# Interface substitutions in a minibinder against a BlaI/MecI/CopY family regulator

The target is a BlaI/MecI/CopY family transcriptional regulator from *Anaerobutyricum*.

Target sequence: MTNIAKSGKINTNNLGEDNIMKQNLRLTRSEKEIMDKFWEKEEGFTCSEIVDASPDRSWRKSSAHLLINALLKKGFLEVSGFKKSAKNYARVFKAKFSYTDYAIKIIMAGSTDDNIRKLIYKLINEATLEELEEMKMIVE

Starting binder sequence: NPEDEEQPLTPELIAEMRQFYKERGIVMEVDEENGDINLYIYAESGGRRVAMYIKDDMSSEEFAKLYASFLAQLAELRAQQ

Folding the sequences together gives this model.
């Protein structure tokens, strides 16, 4: 069930960022390593697949399920489907929001309007020409 | 003992999967003879049905094409009312 048809008719729920995200933006080192993998691959991973994708991991293989459960509890991951292997099934997980969504929440928390403007200016100054062209099209 | 590892189709897992798919508008049927899962969507109008079956290896492009066909068939069915 790797290519589960969630992207078409099945809409995303507006409720995904309620109480959980408001309370828990902190990631441990291991959690951040795992989230980086999920943010790189939109299709998601099973528990065993995230282990296989993390050969240089700082965390123990045996901790993978505990770390995934912690990230589910914190609202960083959600179940995105199920994958069959022989007679067994495994949950597939994916990031509930993008890295940029996460980064924006951190930045907006406690920032003033002036600091946000300074950040936007700095990001524009760091942008590549390709990125600037994309931004120009969005603004229009 | 990782709870998120591979497991057989227990009644508890079936209930979880069925709820997951239901929230996404997908009907899940367990094929008890083979221990497999069949997934589809359907709509009714005037006592008639249009259905779209969902495959494991369906690409996003393939899904979009089938979903567009499903919607077109549903619109045709409604126009007959």
């Amino acid at each position: 069930m790797t290519n589960i048809a969630k992207s078409g008719k099945i809409n995303t729920n507006n409720l995904g960022e309620d109480n959980i995200m408001k309370q828990n933006l902190r990631l441990t080192r291991s959690e951040k390593e795992i989230m980086d993998k999920f943010w790189e691959k939109e299709e998601g991973f099973t528990c065993s697949e995230i282990v296989d994708a993390s050969p240089d991991r700082s965390w123990r293989k045996s901790s993978a399920h505990l770390l995934i459960n912690a990230l589910l509890k914190k609202g960083f991951l959600e179940v995105s489907g199920f994958k069959k292997s022989a007679k067994n099934y495994a949950r597939v997980f994916k990031a509930k929001f993008s890295y940029t969504d996460y980064a924006i929440k951190i930045i907006m928390a406690g920032s003033t309007d002036d600091n946000i403007r300074k950040l936007i200016y700095k990001l524009i100054n760091e942008a590549t020409l390709e990125e600037l062209e994309e931004m120009k099209m969005i603004v229009e | 003992n990782p709870e998120d590892e591979e497991q057989p189709l227990t009644p508890e897992l079936i209930a979880e999967m069925r709820q997951f798919y239901k929230e996404r508008g997908i009907v899940m049927e367990v094929d008890e003879e083979n221990g497999d899962i069949n997934l589809y969507i359907y709509a009714e109008s005037g006592g008639r049905r249009v259905a779209m079956y969902i495959k494991d290896d369906m690409s996003s492009e393939e899904f979009a094409k089938l979903y567009a066909s499903f919607l077109a068939q549903l619109a045709e069915l409604r126009a007959q009312q």

All structures and binding outcomes described here are computed predictions, and none has been measured experimentally.

## The binder's N-terminal loop and strand 3

The binder bearing Pro2→Asn in its N-terminal loop and Ile54→Val in strand 3 is predicted to bind about as tightly as the starting design. Pro2 rests against target His65, whereas Asn2 finds no consistent partner, and neither residue at position 54 engages the target steadily. The starting design remains the current lead.

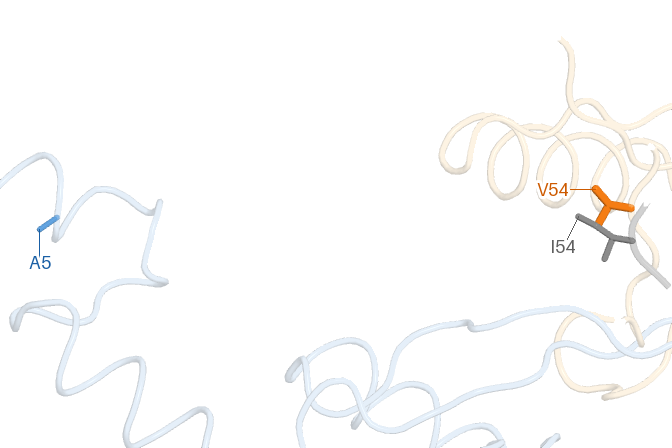
Ile54→Val with target Ala5, showing the old side chain in gray, the new one in orange and the target in blue. These views use one predicted model apiece and draw its polar contacts as dashes; the text follows the consensus of the predictions, so the two can differ.

The modeled complex suggests that the loop substitutions Asp4→Phe and Glu6→Pro tighten binding. Asp4 only grazes target His65, Asn69 and Arg91, while Phe4 nestles against these residues and against Cys47, Ile68 and Phe93. Position 6 moves from target Asn88 to Ala90. An aromatic ring plausibly suits the partly hydrophobic patch better than a carboxylate, although the substitutions are not tested separately. Both are carried forward.

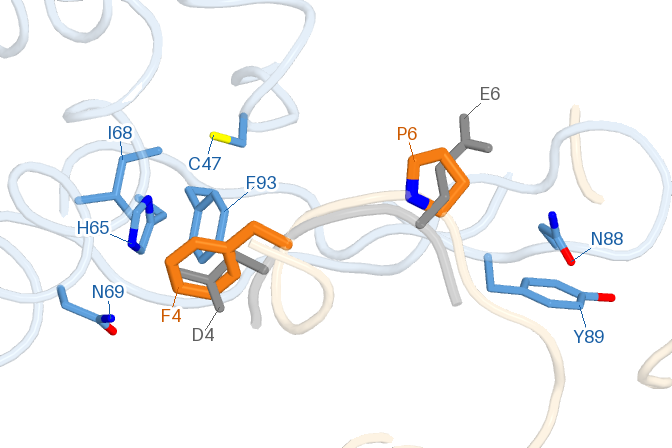
Asp4→Phe and Glu6→Pro with target Cys47, His65, Ile68, Asn69, Asn88, Tyr89 and Phe93.

Pro2→Asn and Glu3→Pro together are predicted to improve binding further. Pro2 has no stable contact in the current lead, but Asn2 lies against target His65. Pro3 keeps the hydrogen bond that the Glu3 backbone makes to target Arg91. Proline may stiffen the loop beside binder Phe4, though neither substitution can be credited alone. This variant becomes the current lead.

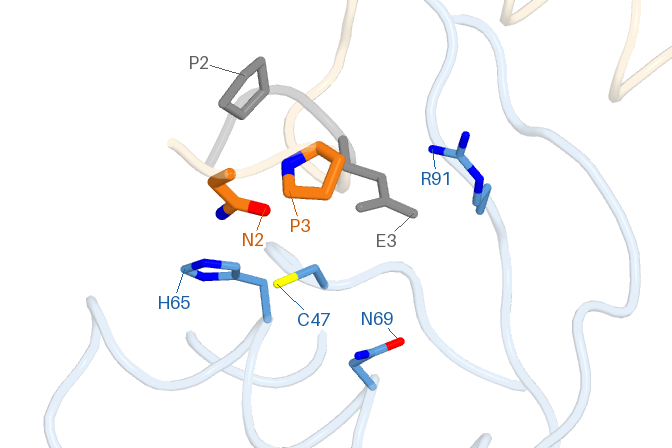
Glu3→Pro and Pro2→Asn with target Cys47, His65, Asn69 and Arg91.

## The binder's helix 1

For Leu13→Phe, the computed verdict is neutral. The ring settles against target Phe82, Tyr89 and Arg91, which leucine only brushes, and binder Pro6 shifts from target Ala90 to Ser85. The added packing brings no evident benefit, and the substitution is not kept.

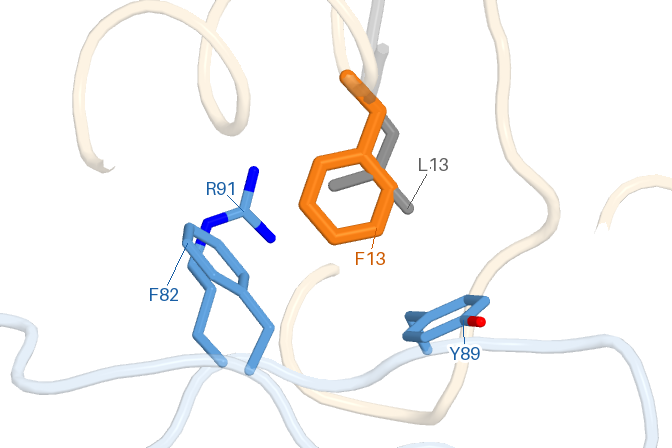
Leu13→Phe with target Phe82, Tyr89 and Arg91.

With Glu16→Asp, binding is expected to be essentially unaffected. The shorter acid retains the salt bridge to target Arg91, suggesting that either length serves. Binder Pro3 loses its hydrogen bond to that arginine, and Pro6 leaves target Ala90. The current lead keeps Glu16.

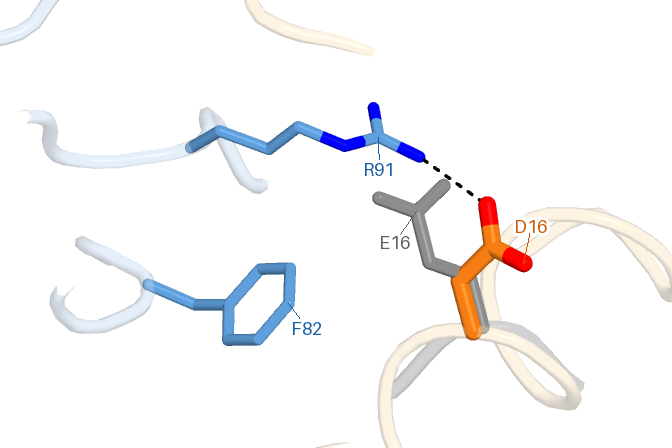
Glu16→Asp with target Phe82 and Arg91.

## The binder's strands and loops

The complex bearing Asp31→Glu, in strand 1, is predicted to be tighter than that of the current lead. Neither acid contacts the target consistently, so local contacts do not explain the gain. Elsewhere, binder Asp36 switches its salt bridge from target Lys84 to Lys87, while binder Leu39 and Ile54 come to rest on target Tyr89 and Lys84, respectively. The effect may be indirect, through a shift in how the strands sit. Glu31 is carried forward.

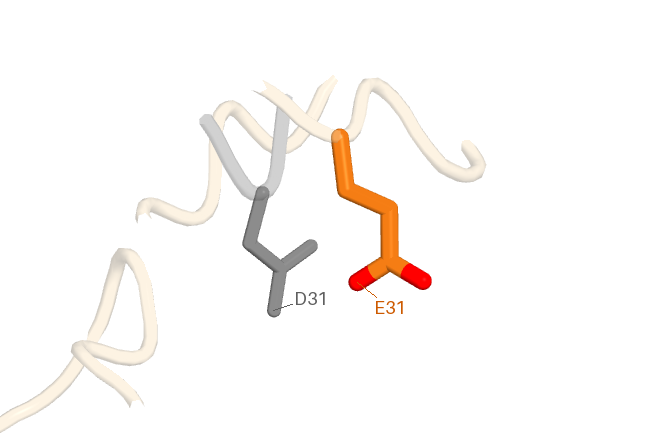
Asp31→Glu, with no target residue near enough to be drawn.

Modeling suggests that Lys55→Pro, in the loop after strand 3, leaves binding much the same. Both residues only skim target Lys84, which may explain the tolerance. Binder Phe63 gains contact with target Tyr89, but the current lead stands.

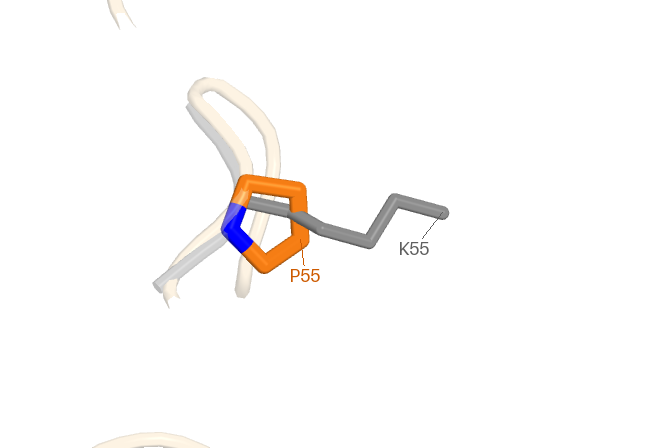
Lys55→Pro, with no target residue within drawing range.

Pro6→Ile in the N-terminal loop makes no appreciable difference to predicted binding. Isoleucine extends the contact from target Ala90 to include Ser85, Asn88 and Tyr89, while binder Met58 loses its packing against target Lys84. These changes may offset each other, and Pro6 is retained.

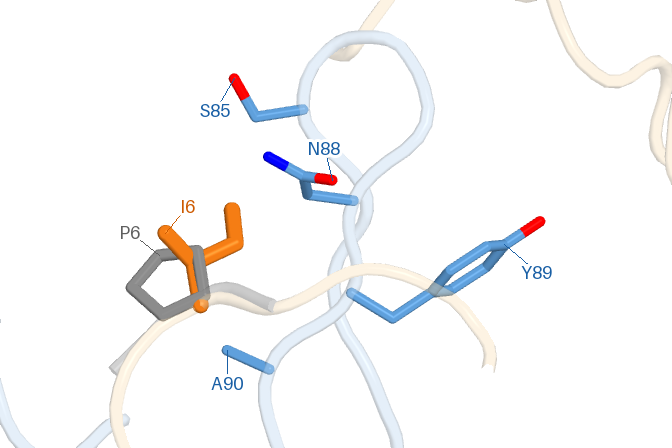
Pro6→Ile with target Ser85, Asn88, Tyr89 and Ala90.

For Pro6→Ala combined with Leu39→Ala in strand 2, the predicted effect is neutral. Ala6 has only glancing contact with target Asn88, Tyr89 and Ala90, and Ala39 falls short of Tyr89. Binder Met58 again stops packing against target Lys84. These contacts appear dispensable, and the current lead is unchanged.

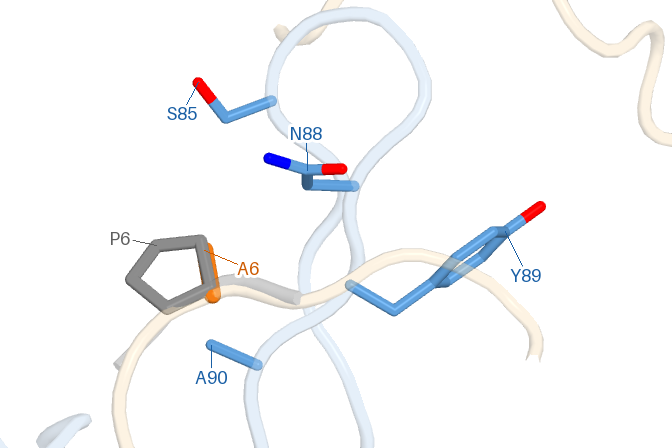
Pro6→Ala with target Ser85, Asn88, Tyr89 and Ala90.

With the loop substitutions Leu9→Phe and Lys55→Pro, binding is expected to be disfavored. Position 9 still lies against target Tyr89, and position 55 still skims Lys84. Binder Tyr21 and Phe63 both lose target Phe82, with Phe63 gaining Tyr89. Because Lys55→Pro alone is neutral, the likelier cause is Phe9, whose bulkier ring may fit poorly here. Neither substitution is kept.

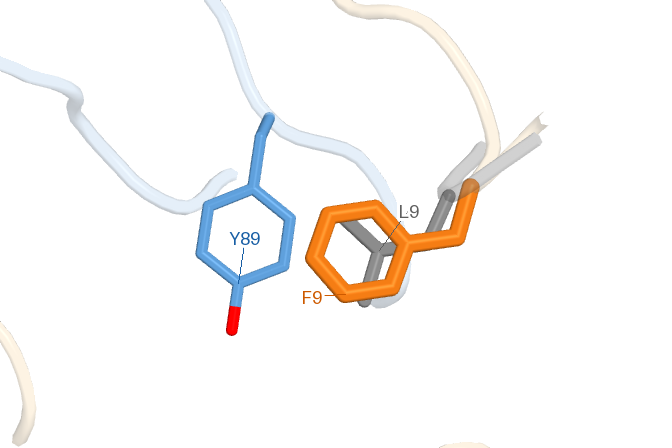
Leu9→Phe with target Tyr89.

The complex bearing Asp56→Glu, in the loop after strand 3, is predicted to be about as tight as that of the current lead. Either acid forms a backbone hydrogen bond to target Lys84 and lies against Lys87 in a salt bridge. Binder Asp36 loses its own bridge to that lysine, perhaps harmlessly because position 56 still pairs with the charge. Asp56 stays.

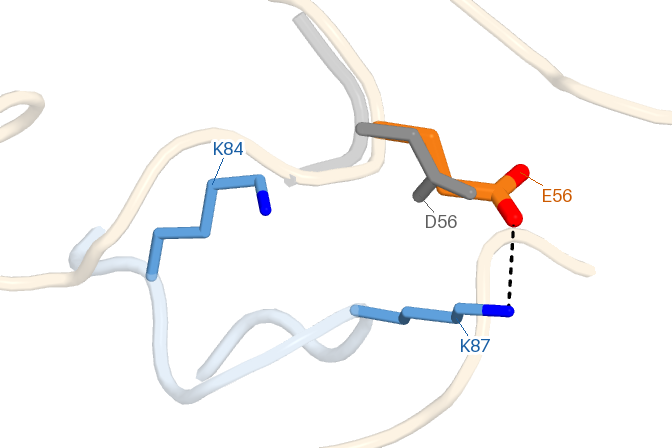
Asp56→Glu with target Lys84 and Lys87.

## The binder's helices and N-terminal loop

The modeled complex suggests that Glu5→Gln in the loop and Tyr67→Phe in helix 2 do not appreciably change binding. Position 5 remains at the fringe of target Tyr89 and Ala90, and position 67 gives up a faint contact with Gly81 and Phe82. Binder Tyr21 and Phe63 lose target Phe82 here too, so that loss alone probably cannot explain the Phe9 result. The variant is not adopted.

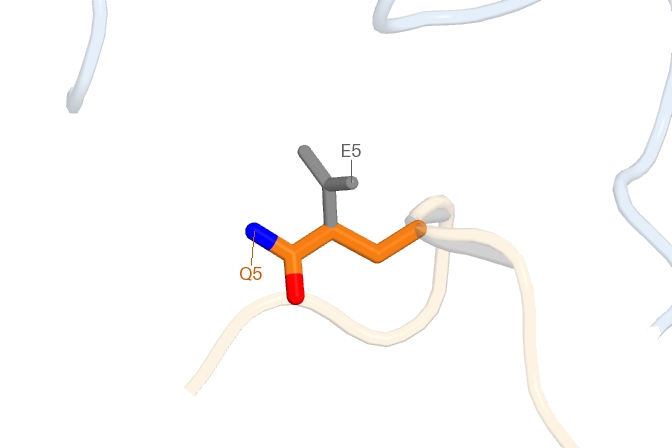
Glu5→Gln, with no target residue close enough to appear.

Pro8→Arg in the loop and Phe63→Val in helix 2 leave predicted binding about level. Pro8 only brushes target Lys87 and Asn88, whereas Arg8 leans on Lys87, hydrogen-bonds to that residue's backbone and bonds through its own backbone to Asn88. Val63 keeps target Lys84 but loses Phe82 and Lys83. Binder Pro3 and Met58 also lose packing on target His65 and Lys84, respectively, and binder Asp56 loses its salt bridge. Gains and losses may cancel, and the current lead stands.

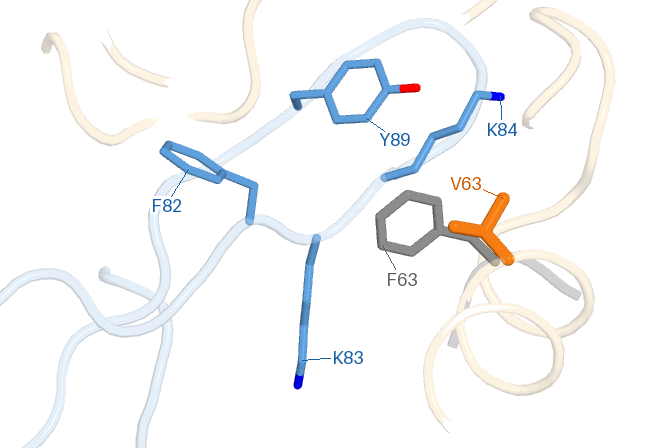
Phe63→Val with target Phe82, Lys83, Lys84 and Tyr89.

For Phe20→Tyr in helix 1 with the loop substitution Lys55→Ala, the computed verdict is neutral. Tyr20 covers target Val79 through Phe82 as phenylalanine does, and adds hydrogen bonds to the backbone of Ser80 and Gly81. These may merely repay the cost of taking the hydroxyl out of water. Ala55, like lysine, hardly reaches target Lys84. Neither is carried forward.

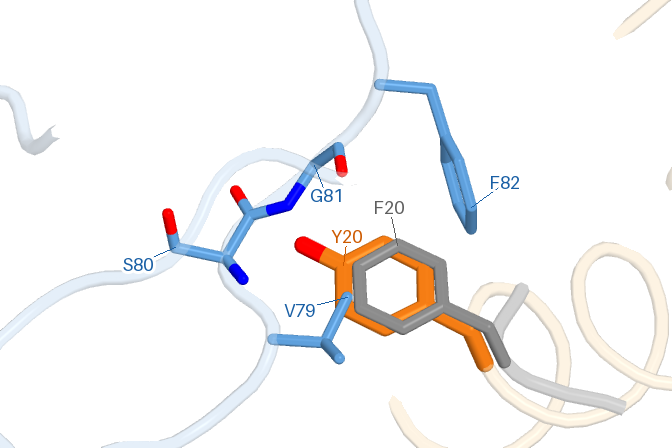
Phe20→Tyr with target Val79, Ser80, Gly81 and Phe82.

With Asn1→Met and Leu9→Phe in the N-terminal loop, binding is expected to weaken. The backbone hydrogen bond from position 1 to target His65 gives way to a faint contact. Phe9 stays on target Tyr89, but binder Pro6 loses target Ala90, and binder Tyr21 and Phe63 lose target Phe82. The recurrence points to Phe9, although Met1 may contribute. The variant is discarded.

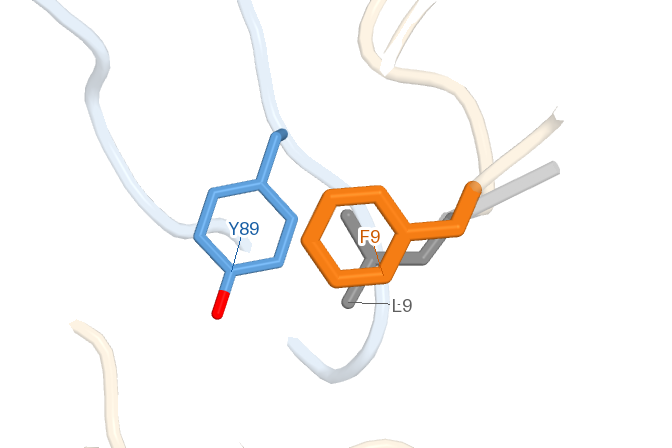
Leu9→Phe with target Tyr89.

The complex bearing Pro8→Ser is predicted to differ little in strength from that of the current lead. Ser8 replaces proline's marginal contacts with a backbone hydrogen bond to target Asn88. Greater loop flexibility may offset the new bond, and Pro8 is retained.

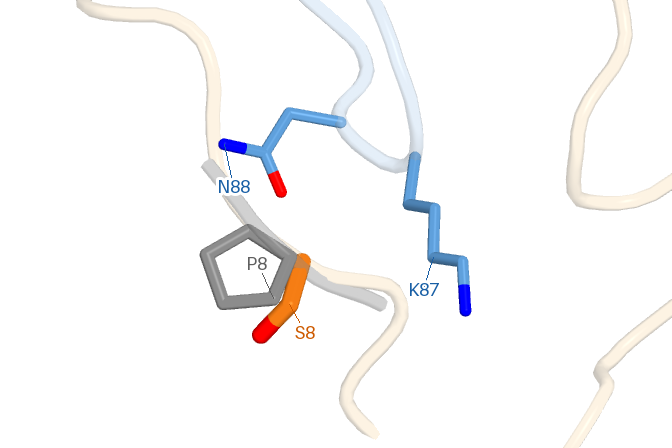
Pro8→Ser with target Lys87 and Asn88.

## The complete interface

The best design carries Pro2→Asn, Glu3→Pro, Asp4→Phe, Glu6→Pro and Asp31→Glu. It is predicted to bind far better than the starting design, and its interface is modeled with confidence.

Final binder sequence: NNPFEPQPLTPELIAEMRQFYKERGIVMEVEEENGDINLYIYAESGGRRVAMYIKDDMSSEEFAKLYASFLAQLAELRAQQ

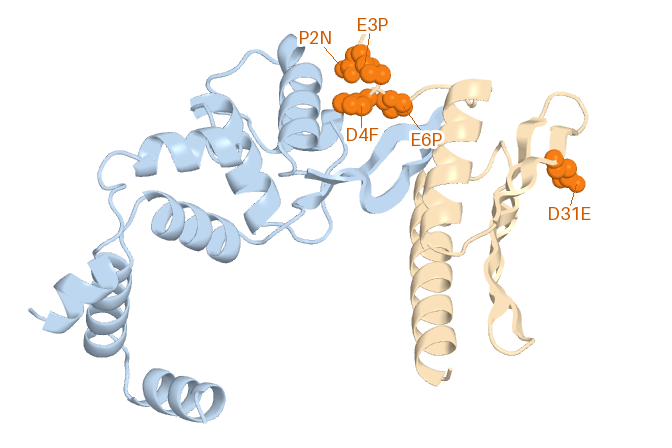
The final complex, with the target in pale blue, the binder in pale orange and side chains that differ from the start as orange spheres.

The predictions favor an aromatic residue at binder position 4, set against target Cys47, His65, Ile68, Asn69, Leu72, Arg91 and Phe93. Its benefit is seen only together with Pro6, where isoleucine or alanine also serves. Binder Asn2 and Pro3 are favored as a pair beside target His65, and the backbones of binder Asn1, Pro3 and Gln7 bond to target His65, Arg91 and Tyr89, respectively.

Along target Val79 to Tyr89, the favored design presents hydrophobic and aromatic side chains, including Leu9, Met17, Phe20, Tyr21 and Phe63. Acids of either length at binder positions 16 and 56 pair with target Arg91 and Lys87, respectively, and glutamate is preferred to aspartate at position 31 despite lacking steady contact.

The main substitution to avoid is phenylalanine at binder position 9, since both variants containing it are predicted to bind worse. Extra packing at positions 6 and 13 and extra hydrogen bonds at positions 8 and 20 bring no predicted gain in the variants tested.